# Mutating a minibinder against a Desulfofustis ankyrin repeat-containing protein

The target was an ankyrin repeat-containing protein from Desulfofustis.

Target sequence: MSGTGKTRERIKAKAWMVLNRIRQVDIQKALDFTHDTQVTETLRGIRNNRAVLQYLLDAGCPADYLHLPEDMKQPTERTAQ

Starting minibinder: NEEEEIFSPEEMRRLIRDMVEIAVEKGMLRTISRRDLREQIRENFGLSRRTLERIVERVMRKIRRILRRLARQ

Here is the predicted structure of the unmutated complex.
Amino acid sequence: MSGTGKTRERIKAKAWMVLNRIRQVDIQKALDFTHDTQVTETLRGIRNNRAVLQYLLDAGCPADYLHLPEDMKQPTERTAQ
Amino acid sequence: NEEEEIFSPEEMRRLIRDMVEIAVEKGMLRTISRRDLREQIRENFGLSRRTLERIVERVMRKIRRILRRLARQ
């Protein structure tokens, strides 16, 4: 039986951010969030803000670290450039 | 955010292992400074000073052990 753990906190993604010098405030500013809660709560596993998760994917974070919700496993073409 | 994160002993060991693993994968073993590591962990985790210093010490100790092993090859 694999030990998947019960925590939803994205600890490995936060470790990855440490080693890649990406701060949570950097994400907040890049996404133009007024408050840090979307970033903080996403990284704690309380919610799944897709913009936060996509930011980390685009920055090179392995998908395995992010516990992606099912809808992010498919390409999303919501907007043309 | 001022909220403190509480890690179980198992979660702490996993965090330390993950940081070392990522540092190996990125080829950062010789470039990581203790001071930079401490600051980046502080920016990304709400930890007590005691817990922060334990994580930093254990990560740096594991890195030094790996570097010593590589130097003997």
């Amino acid at each position: 039986m694999s030990g998947t753990g019960k925590t939803r906190e994205r600890i490995k993604a936060k470790a990855w951010m440490v080693l890649n010098r990406i701060r949570q405030v950097d994400i907040q500013k890049a996404l133009d969030f007024t408050h840090d809660t979307q970033v903080t709560e996403t990284l704690r596993g309380i919610r799944n803000n897709r913009a936060v998760l996509q930011y980390l994917l685009d920055a090179g974070c392995p998908a395995d670290y992010l516990h992606l919700p099912e809808d992010m496993k498919q390409p999303t073409e919501r907007t043309a450039q | 955010n001022e909220e403190e994160e509480i890690f179980s002993p198992e979660e702490m060991r996993r965090l330390i292992r993950d940081m070392v693993e990522i540092a190996v994968e990125k080829g950062m073993l010789r470039t990581i400074s203790r001071r930079d590591l401490r600051e980046q962990i502080r920016e990304n985790f709400g930890l007590s000073r005691r817990t922060l210093e334990r994580i930093v010490e254990r990560v740096m100790r594991k890195i030094r052990r790996i570097l010593r092993r590589l130097a003997r090859q």

All structures and changes in binding described here were computed, not measured.

## Round 1: D18N+I41V+N44H

Predicted affinity fell sharply with D18N+I41V+N44H, so the starting design remained the incumbent, the base for further mutations. Neutral Asn18 gave up the salt bridge to target Lys12, and the shorter Val41 scarcely reached target Val18. His44 traded hydrogen bonds with target Lys14 and Gln24 for one to the backbone of Met17. Any of these changes could have contributed.

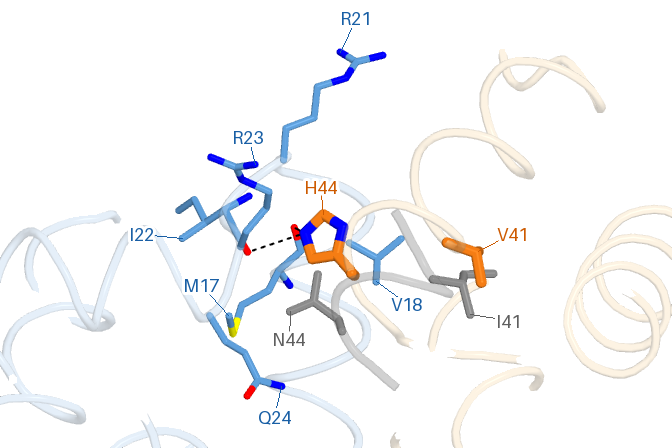
N44H and I41V near target Met17, Val18 and Ile22, with old side chains gray, new ones orange and target residues blue. These views use one predicted model apiece and draw its polar contacts as dashes; some don't hold up in repeat predictions, and the text doesn't count them.

## Round 2: K26E+E43L

K26E+E43L left predicted affinity essentially unchanged and was not kept. Glu26 lost contact with target Leu19 but still hydrogen-bonded to Asn20 and added a bond to Trp16. Leu43 lay against target Arg23 as the glutamate had, suggesting that this contact did not require a negative charge.

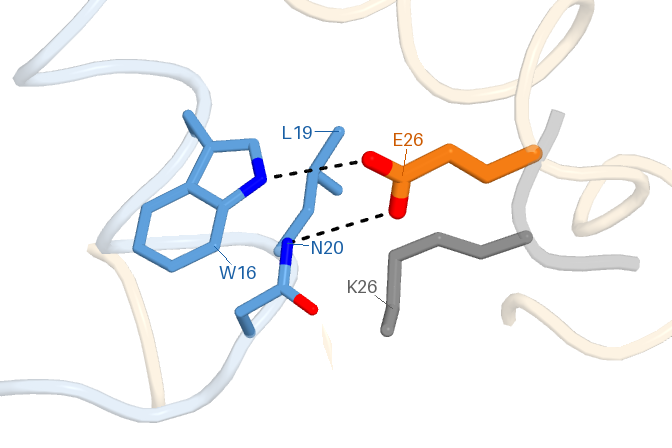
K26E beside target Trp16, Leu19 and Asn20.

## Round 3: Q40R+F45M

Q40R+F45M gave a predicted gain and became the incumbent. Arg40 kept the glutamine's contacts with target Val18 and Arg21 and added a hydrogen bond to the target backbone at Leu19, while Met45 only grazed target Lys14 and Val18. Arginine is well suited to binding backbone carbonyls, which may have outweighed both the nearby positive charge of Arg21 and the lost phenylalanine packing, although neither mutation was tested alone.

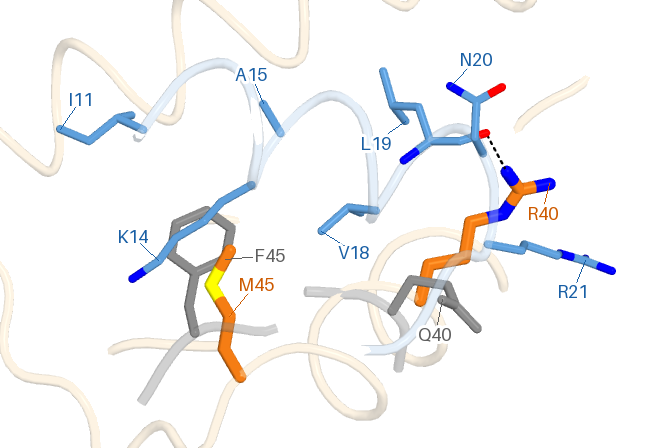
Q40R and F45M with target Lys14, Val18, Leu19 and Arg21.

## Round 4: D18S+E43F

The D18S+E43F variant was predicted to bind much more weakly than the incumbent. Ser18 still touched target Lys12, to which the incumbent's Asp18 had already lost its salt bridge. Phe43 made little of the glutamate's contact with target Arg23, perhaps because a rigid ring fitted poorly there, but this hardly explained so large a loss.

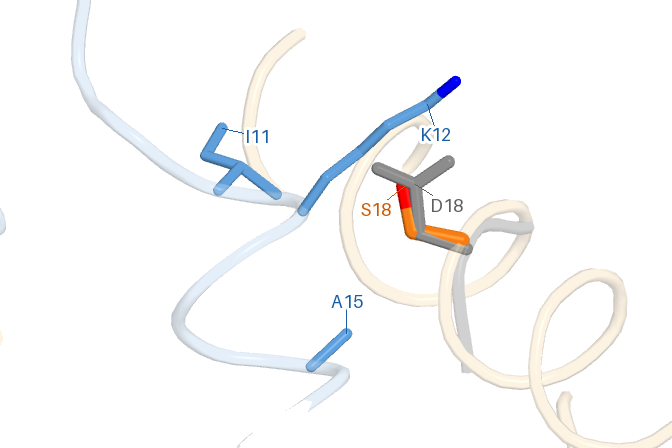
D18S near target Ile11, Lys12 and Ala15.

## Round 5: L15E+E25F

L15E+E25F brought a large predicted loss, and the binder could no longer be placed reliably. In the incumbent, Leu15 had rested against target Ile11 and Ala15, and Glu25 had hydrogen-bonded to target Tyr65. A carboxylate would probably be costly to bury on that nonpolar patch, and a phenylalanine side chain could not replace the hydrogen bond.

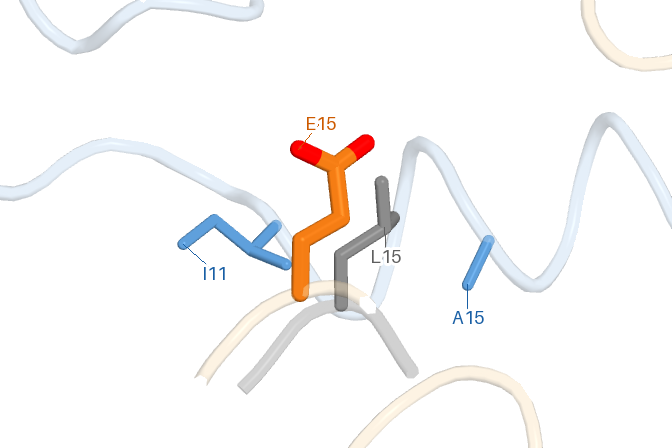
L15E with target Ile11 and Ala15.

## Round 6: E3D+R40L

With E3D+R40L, predicted affinity was lower. Asp3 escaped Glu3's unfavorable approach to target Asp36 but found no lasting partner. Leu40 preserved the packing against target Val18 and Arg21 without the hydrogen bond to the target backbone at Leu19, a plausible source of the loss.

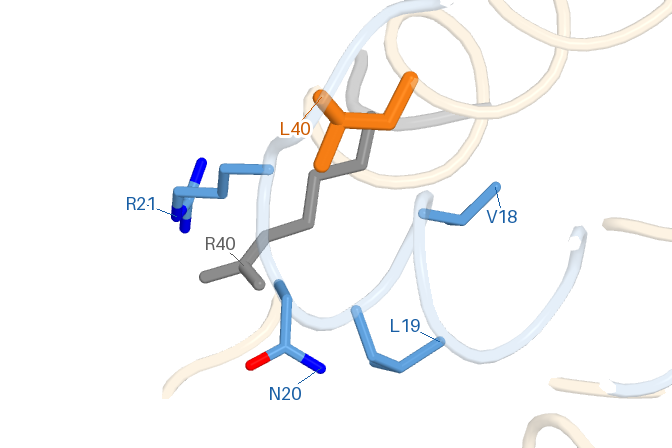
R40L beside target Val18, Leu19 and Arg21.

## Round 7: D18E+K26H+D36Y

Predicted affinity fell with D18E+K26H+D36Y. The longer Glu18 restored a salt bridge to target Lys12. However, His26 left target Leu19 and Asn20 for a hydrogen bond to Tyr65, and Tyr36 exchanged a salt bridge with target Arg21 for a hydrogen bond to the backbone of Leu19. The new contacts apparently did not repay those surrendered.

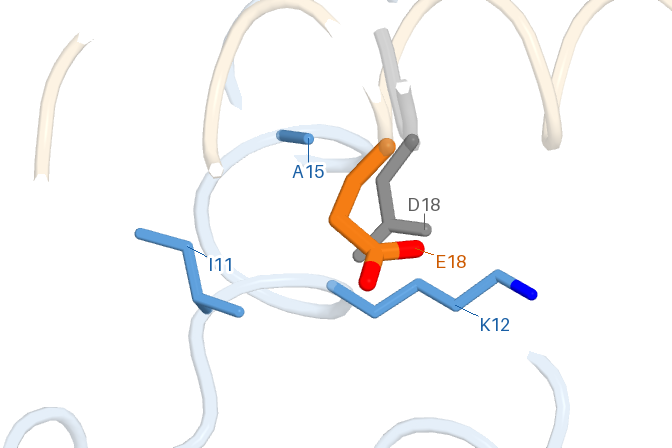
D18E near target Ile11, Lys12 and Ala15.

## Round 8: R14F+D18S+M19L

Predicted affinity rose with R14F+D18S+M19L, and this variant replaced the incumbent. Phe14 lay against both Ile11 and Lys12 of the target, where arginine had reached only Ile11, and Ser18 stayed in contact with Lys12. The binder's new Leu19 retained target Ala15 and Val18 and also met the target's own Leu19. Elsewhere, binder Phe7 and Met28 regained nonpolar contacts, and Arg40 added a hydrogen bond to the backbone of target Val18.

Better hydrophobic coverage of the target helix was a likely reason, though no single mutation could be credited. D18S had also been part of the losing round 4, so the accompanying mutations evidently mattered.

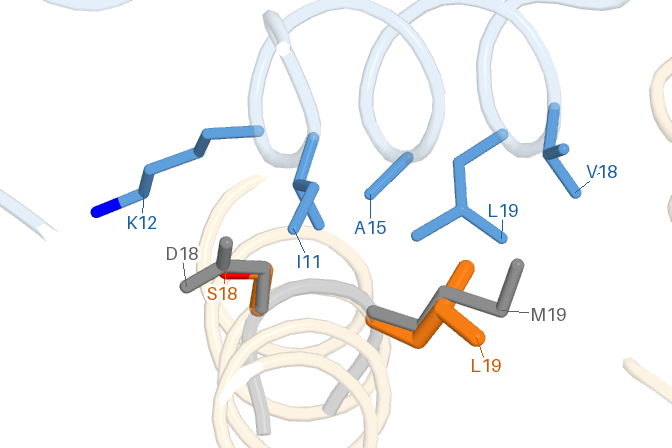
M19L and D18S with target Lys12, Ala15, Val18 and Leu19.

## Round 9: N1H+E10H+R40Y

N1H+E10H+R40Y was predicted to bind more weakly than the new incumbent. Binder positions 1 and 10 had no persistent target contact before or after. Tyr40 still leaned on target Val18 and Arg21 but lacked arginine's hydrogen bonds to the target backbone, again suggesting that packing alone was not enough there.

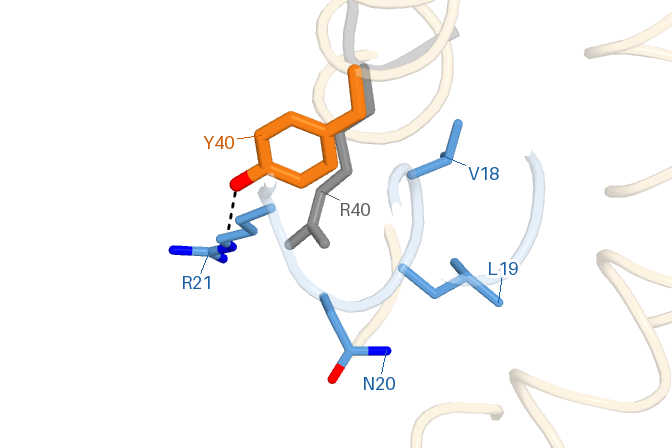
R40Y beside target Val18, Leu19 and Arg21.

## Round 10: F7Y+I22P

A large predicted loss followed F7Y+I22P. Tyr7 kept the contact with target Ile11. Binder Ile22 had nestled among target Ala15, Trp16, Leu19 and Tyr65, and proline reached only Leu19. Lacking an amide hydrogen, proline may also have disturbed the binder's first helix, where neighboring Glu21 lost its salt bridge to target Lys12.

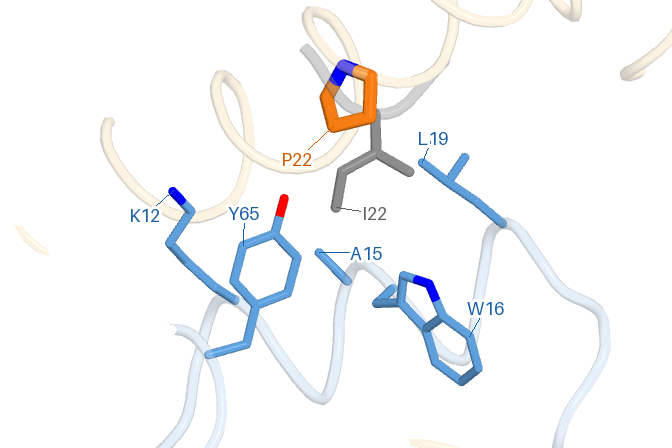
I22P with target Ala15, Trp16, Leu19 and Tyr65.

## Round 11: E11K+S18T

Predicted affinity was far lower with E11K+S18T. Locally both mutations looked helpful: Lys11 turned a like-charge approach to target Glu9 into a salt bridge, and Thr18 added contact with target Ala15. Binder Phe7 and Glu21 did lose their respective holds on target Ile11 and Lys12, but the contacts left the size of the drop unexplained.

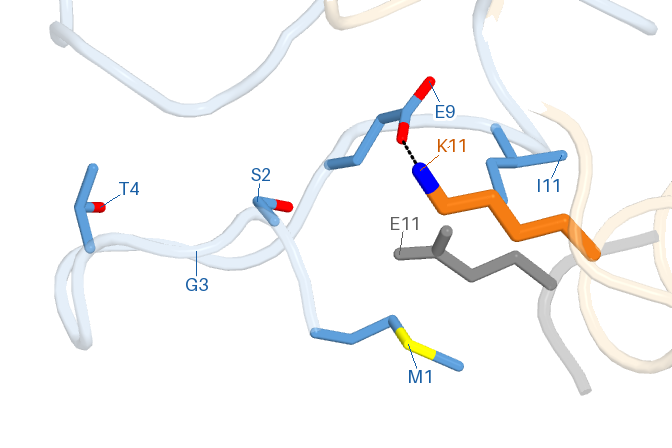
E11K near target Glu9 and Ile11.

## Round 12: E5Q+I41W

E5Q+I41W sent predicted affinity steeply down. Gln5 lost the glutamate's salt bridge to target Lys14. Trp41 still contacted target Val18, but adjacent binder Arg40 no longer hydrogen-bonded to that residue's backbone. The missing charge, crowding by the large indole, or both could have been responsible.

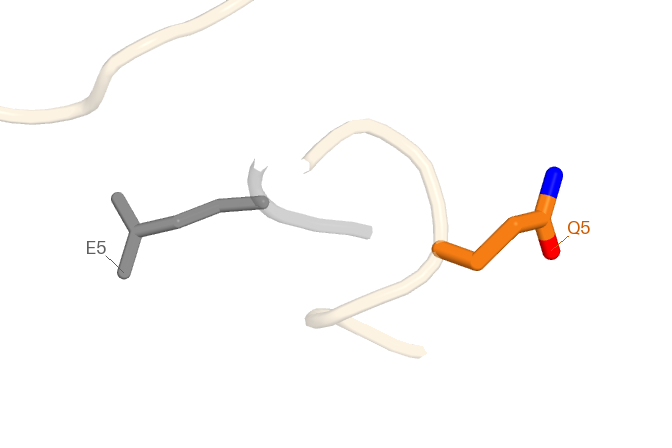
E5Q, with the old binder laid onto the new pose and no target residue close enough to be drawn.

## Round 13: I22N+I41Y

The predicted loss with I22N+I41Y was large, and no dependable binding arrangement emerged. Both binder isoleucines had made nonpolar contacts, Ile22 around target Trp16 and Ile41 at target Val18. A polar amide at the first site and a bulky ring at the second presumably matched those surfaces poorly.

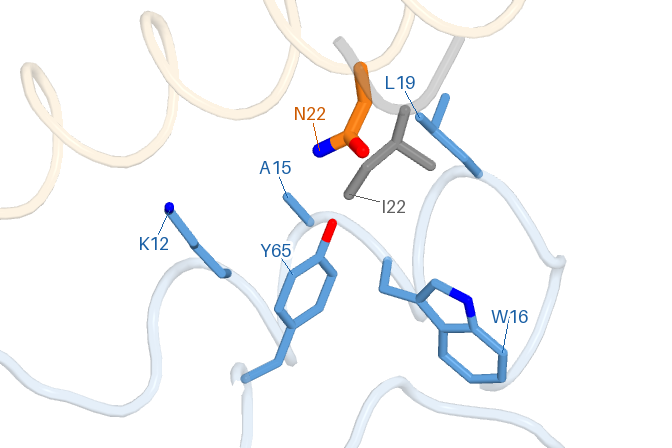
I22N with target Ala15, Trp16, Leu19 and Tyr65.

## Round 14: N1H+I22N+R40Y

N1H+I22N+R40Y was predicted to bind far more weakly. His1 had no stable partner, Tyr40 again lacked the hydrogen bonds to the target backbone, and Asn22 kept target Trp16 and Leu19 but lost Ala15 and Tyr65. Round 9 had shared N1H and R40Y and suffered less, which pointed to I22N as the added cost, although that variant also carried E10H.

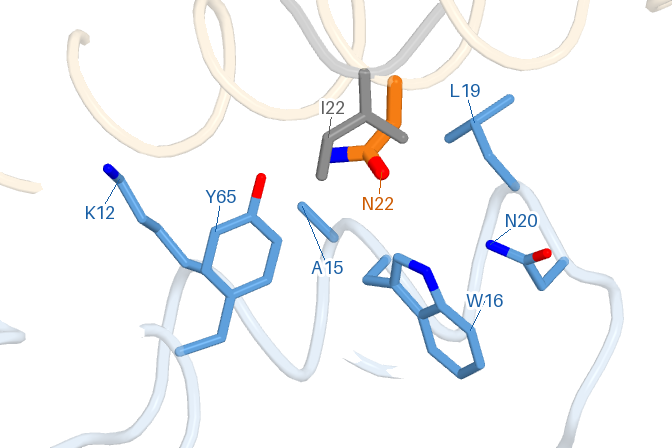
I22N near target Lys12, Ala15, Trp16, Leu19 and Tyr65.

## Round 15: F7Y+R40I

F7Y+R40I lowered predicted affinity. This time Tyr7 left target Ile11 to touch Glu9 and hydrogen-bond to Lys14. Ile40, like leucine and tyrosine before it, maintained the packing against target Val18 and Arg21 without bonding to the backbone, consistent with a preference for arginine there.

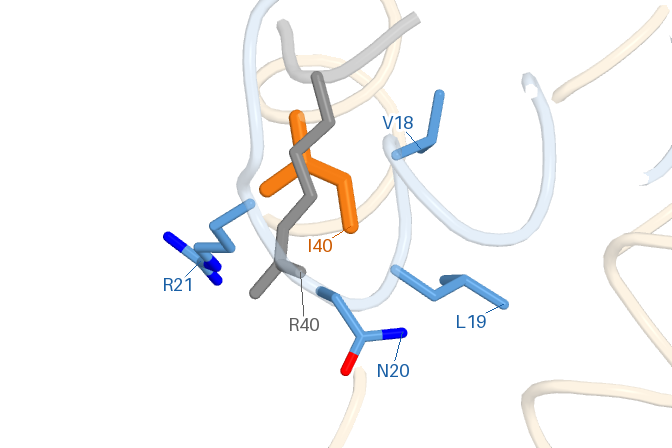
R40I beside target Val18, Leu19 and Arg21.

## Round 16: A23R+I32M

Predicted affinity dropped heavily with A23R+I32M, and the binder's placement became uncertain. Its Ala23 and Ile32 had only brushed target Leu19, so lost contacts offered little explanation. A long side chain may not have fitted at position 23, or the mutations may have upset the binder's own fold.

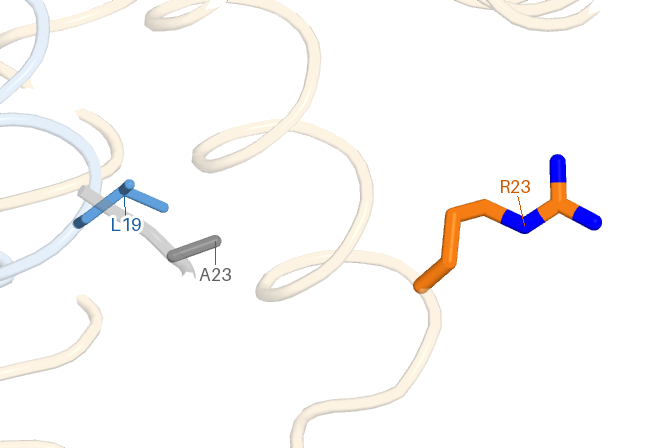
A23R near target Leu19, with the variant laid onto the earlier design's pose.

## Round 17: E10D+L19F+I22F

E10D+L19F+I22F produced a large predicted loss and no trustworthy model of the complex. Binder Glu10 had made no regular contact, whereas binder Leu19 and Ile22 had sat together over the target helix around Ala15. Two aromatic rings were probably too bulky for that space, hydrophobic though they were.

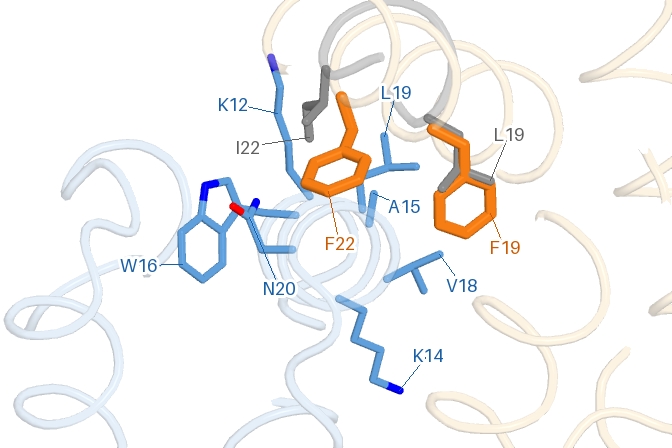
I22F and L19F near target Ala15, Trp16, Val18 and Leu19, with the variant laid onto the earlier design's pose.

## Round 18: E5A+I22M

For E5A+I22M, predicted affinity was lower than the incumbent's. Ala5 could not form the salt bridge to target Lys14. Met22 held on to target Ala15, Trp16 and Tyr65 but exchanged Leu19 for Lys12, which lost its contacts with binder Ser18 and Glu21. The loss was milder than in the other variants at position 22, perhaps because flexible, nonpolar methionine was the closest substitute.

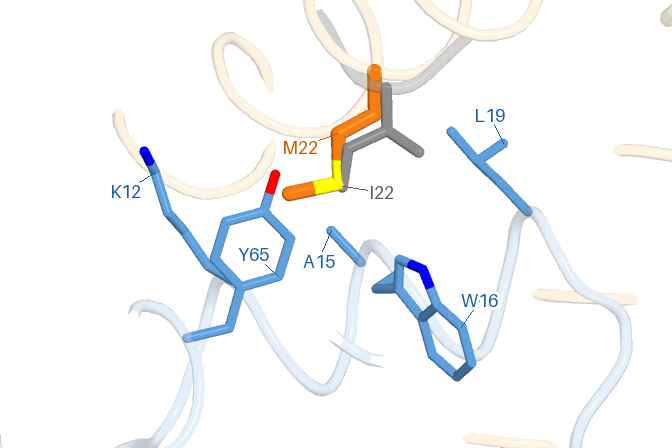
I22M with target Lys12, Ala15, Trp16, Leu19 and Tyr65.

## Round 19: A23Q+E43Q

The A23Q+E43Q variant was predicted to bind much more weakly. Neither glutamine engaged the target consistently, so the contact with target Arg23 disappeared, and binder Lys26 lost its packing against target Leu19 and its hydrogen bond to Asn20. As in round 16, enlarging binder Ala23 may have disturbed its surroundings, though that mutation was not isolated.

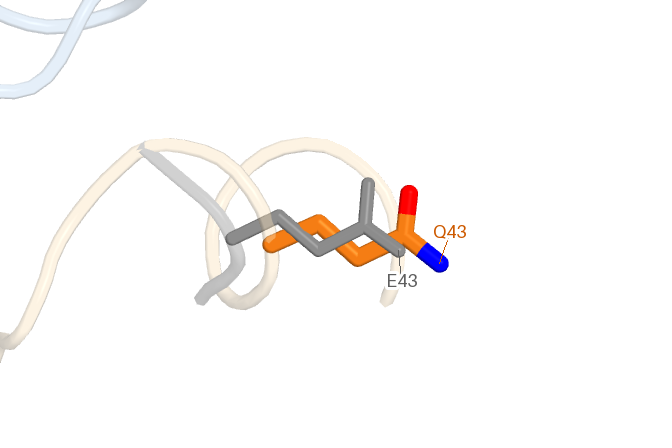
E43Q, with the old binder laid onto the new pose and no target residue near enough to be drawn.

## The final design and what the target wants

The best design was the round 8 incumbent, carrying R14F+D18S+M19L+Q40R+F45M. It was predicted to bind far more tightly than the starting design, with a confidently modelled interface.

Final sequence: NEEEEIFSPEEMRFLIRSLVEIAVEKGMLRTISRRDLRERIRENMGLSRRTLERIVERVMRKIRRILRRLARQ

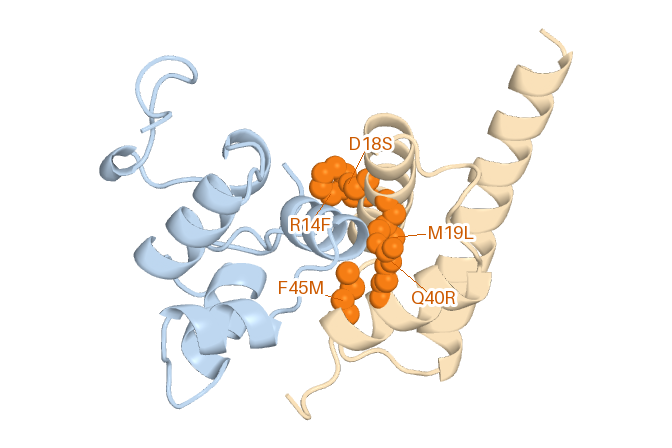
The final complex, with the target pale blue, the binder pale orange and the side chains that differ from the start as orange spheres.

The predictions favored a close-fitting nonpolar face along the target helix from Ile11 to Leu19. Binder Phe7, Phe14 and Leu15 covered target Ile11, while the branched aliphatic side chains of binder Leu19, Ile22 and Ile41 together covered target Ala15, Trp16, Val18, Leu19 and Tyr65.

Around that core, they favored arginine at binder position 40, donating hydrogen bonds to the target backbone. The best design also kept acidic Glu5, Glu21 and Asp36 opposite target Lys14, Lys12 and Arg21, respectively, along with Lys26 at target Asn20, Glu43 at target Arg23 and Asn44 at target Val18 and Gln24.

Because mutations always came in groups, the lessons on what to avoid remained inferences. The predictions disfavored binders with a charge at position 15, proline or a polar residue at 22, aromatic bulk at 19, 22 or 41, or a long side chain at 23. An added salt bridge did not ensure a predicted gain when established contacts were lost alongside it.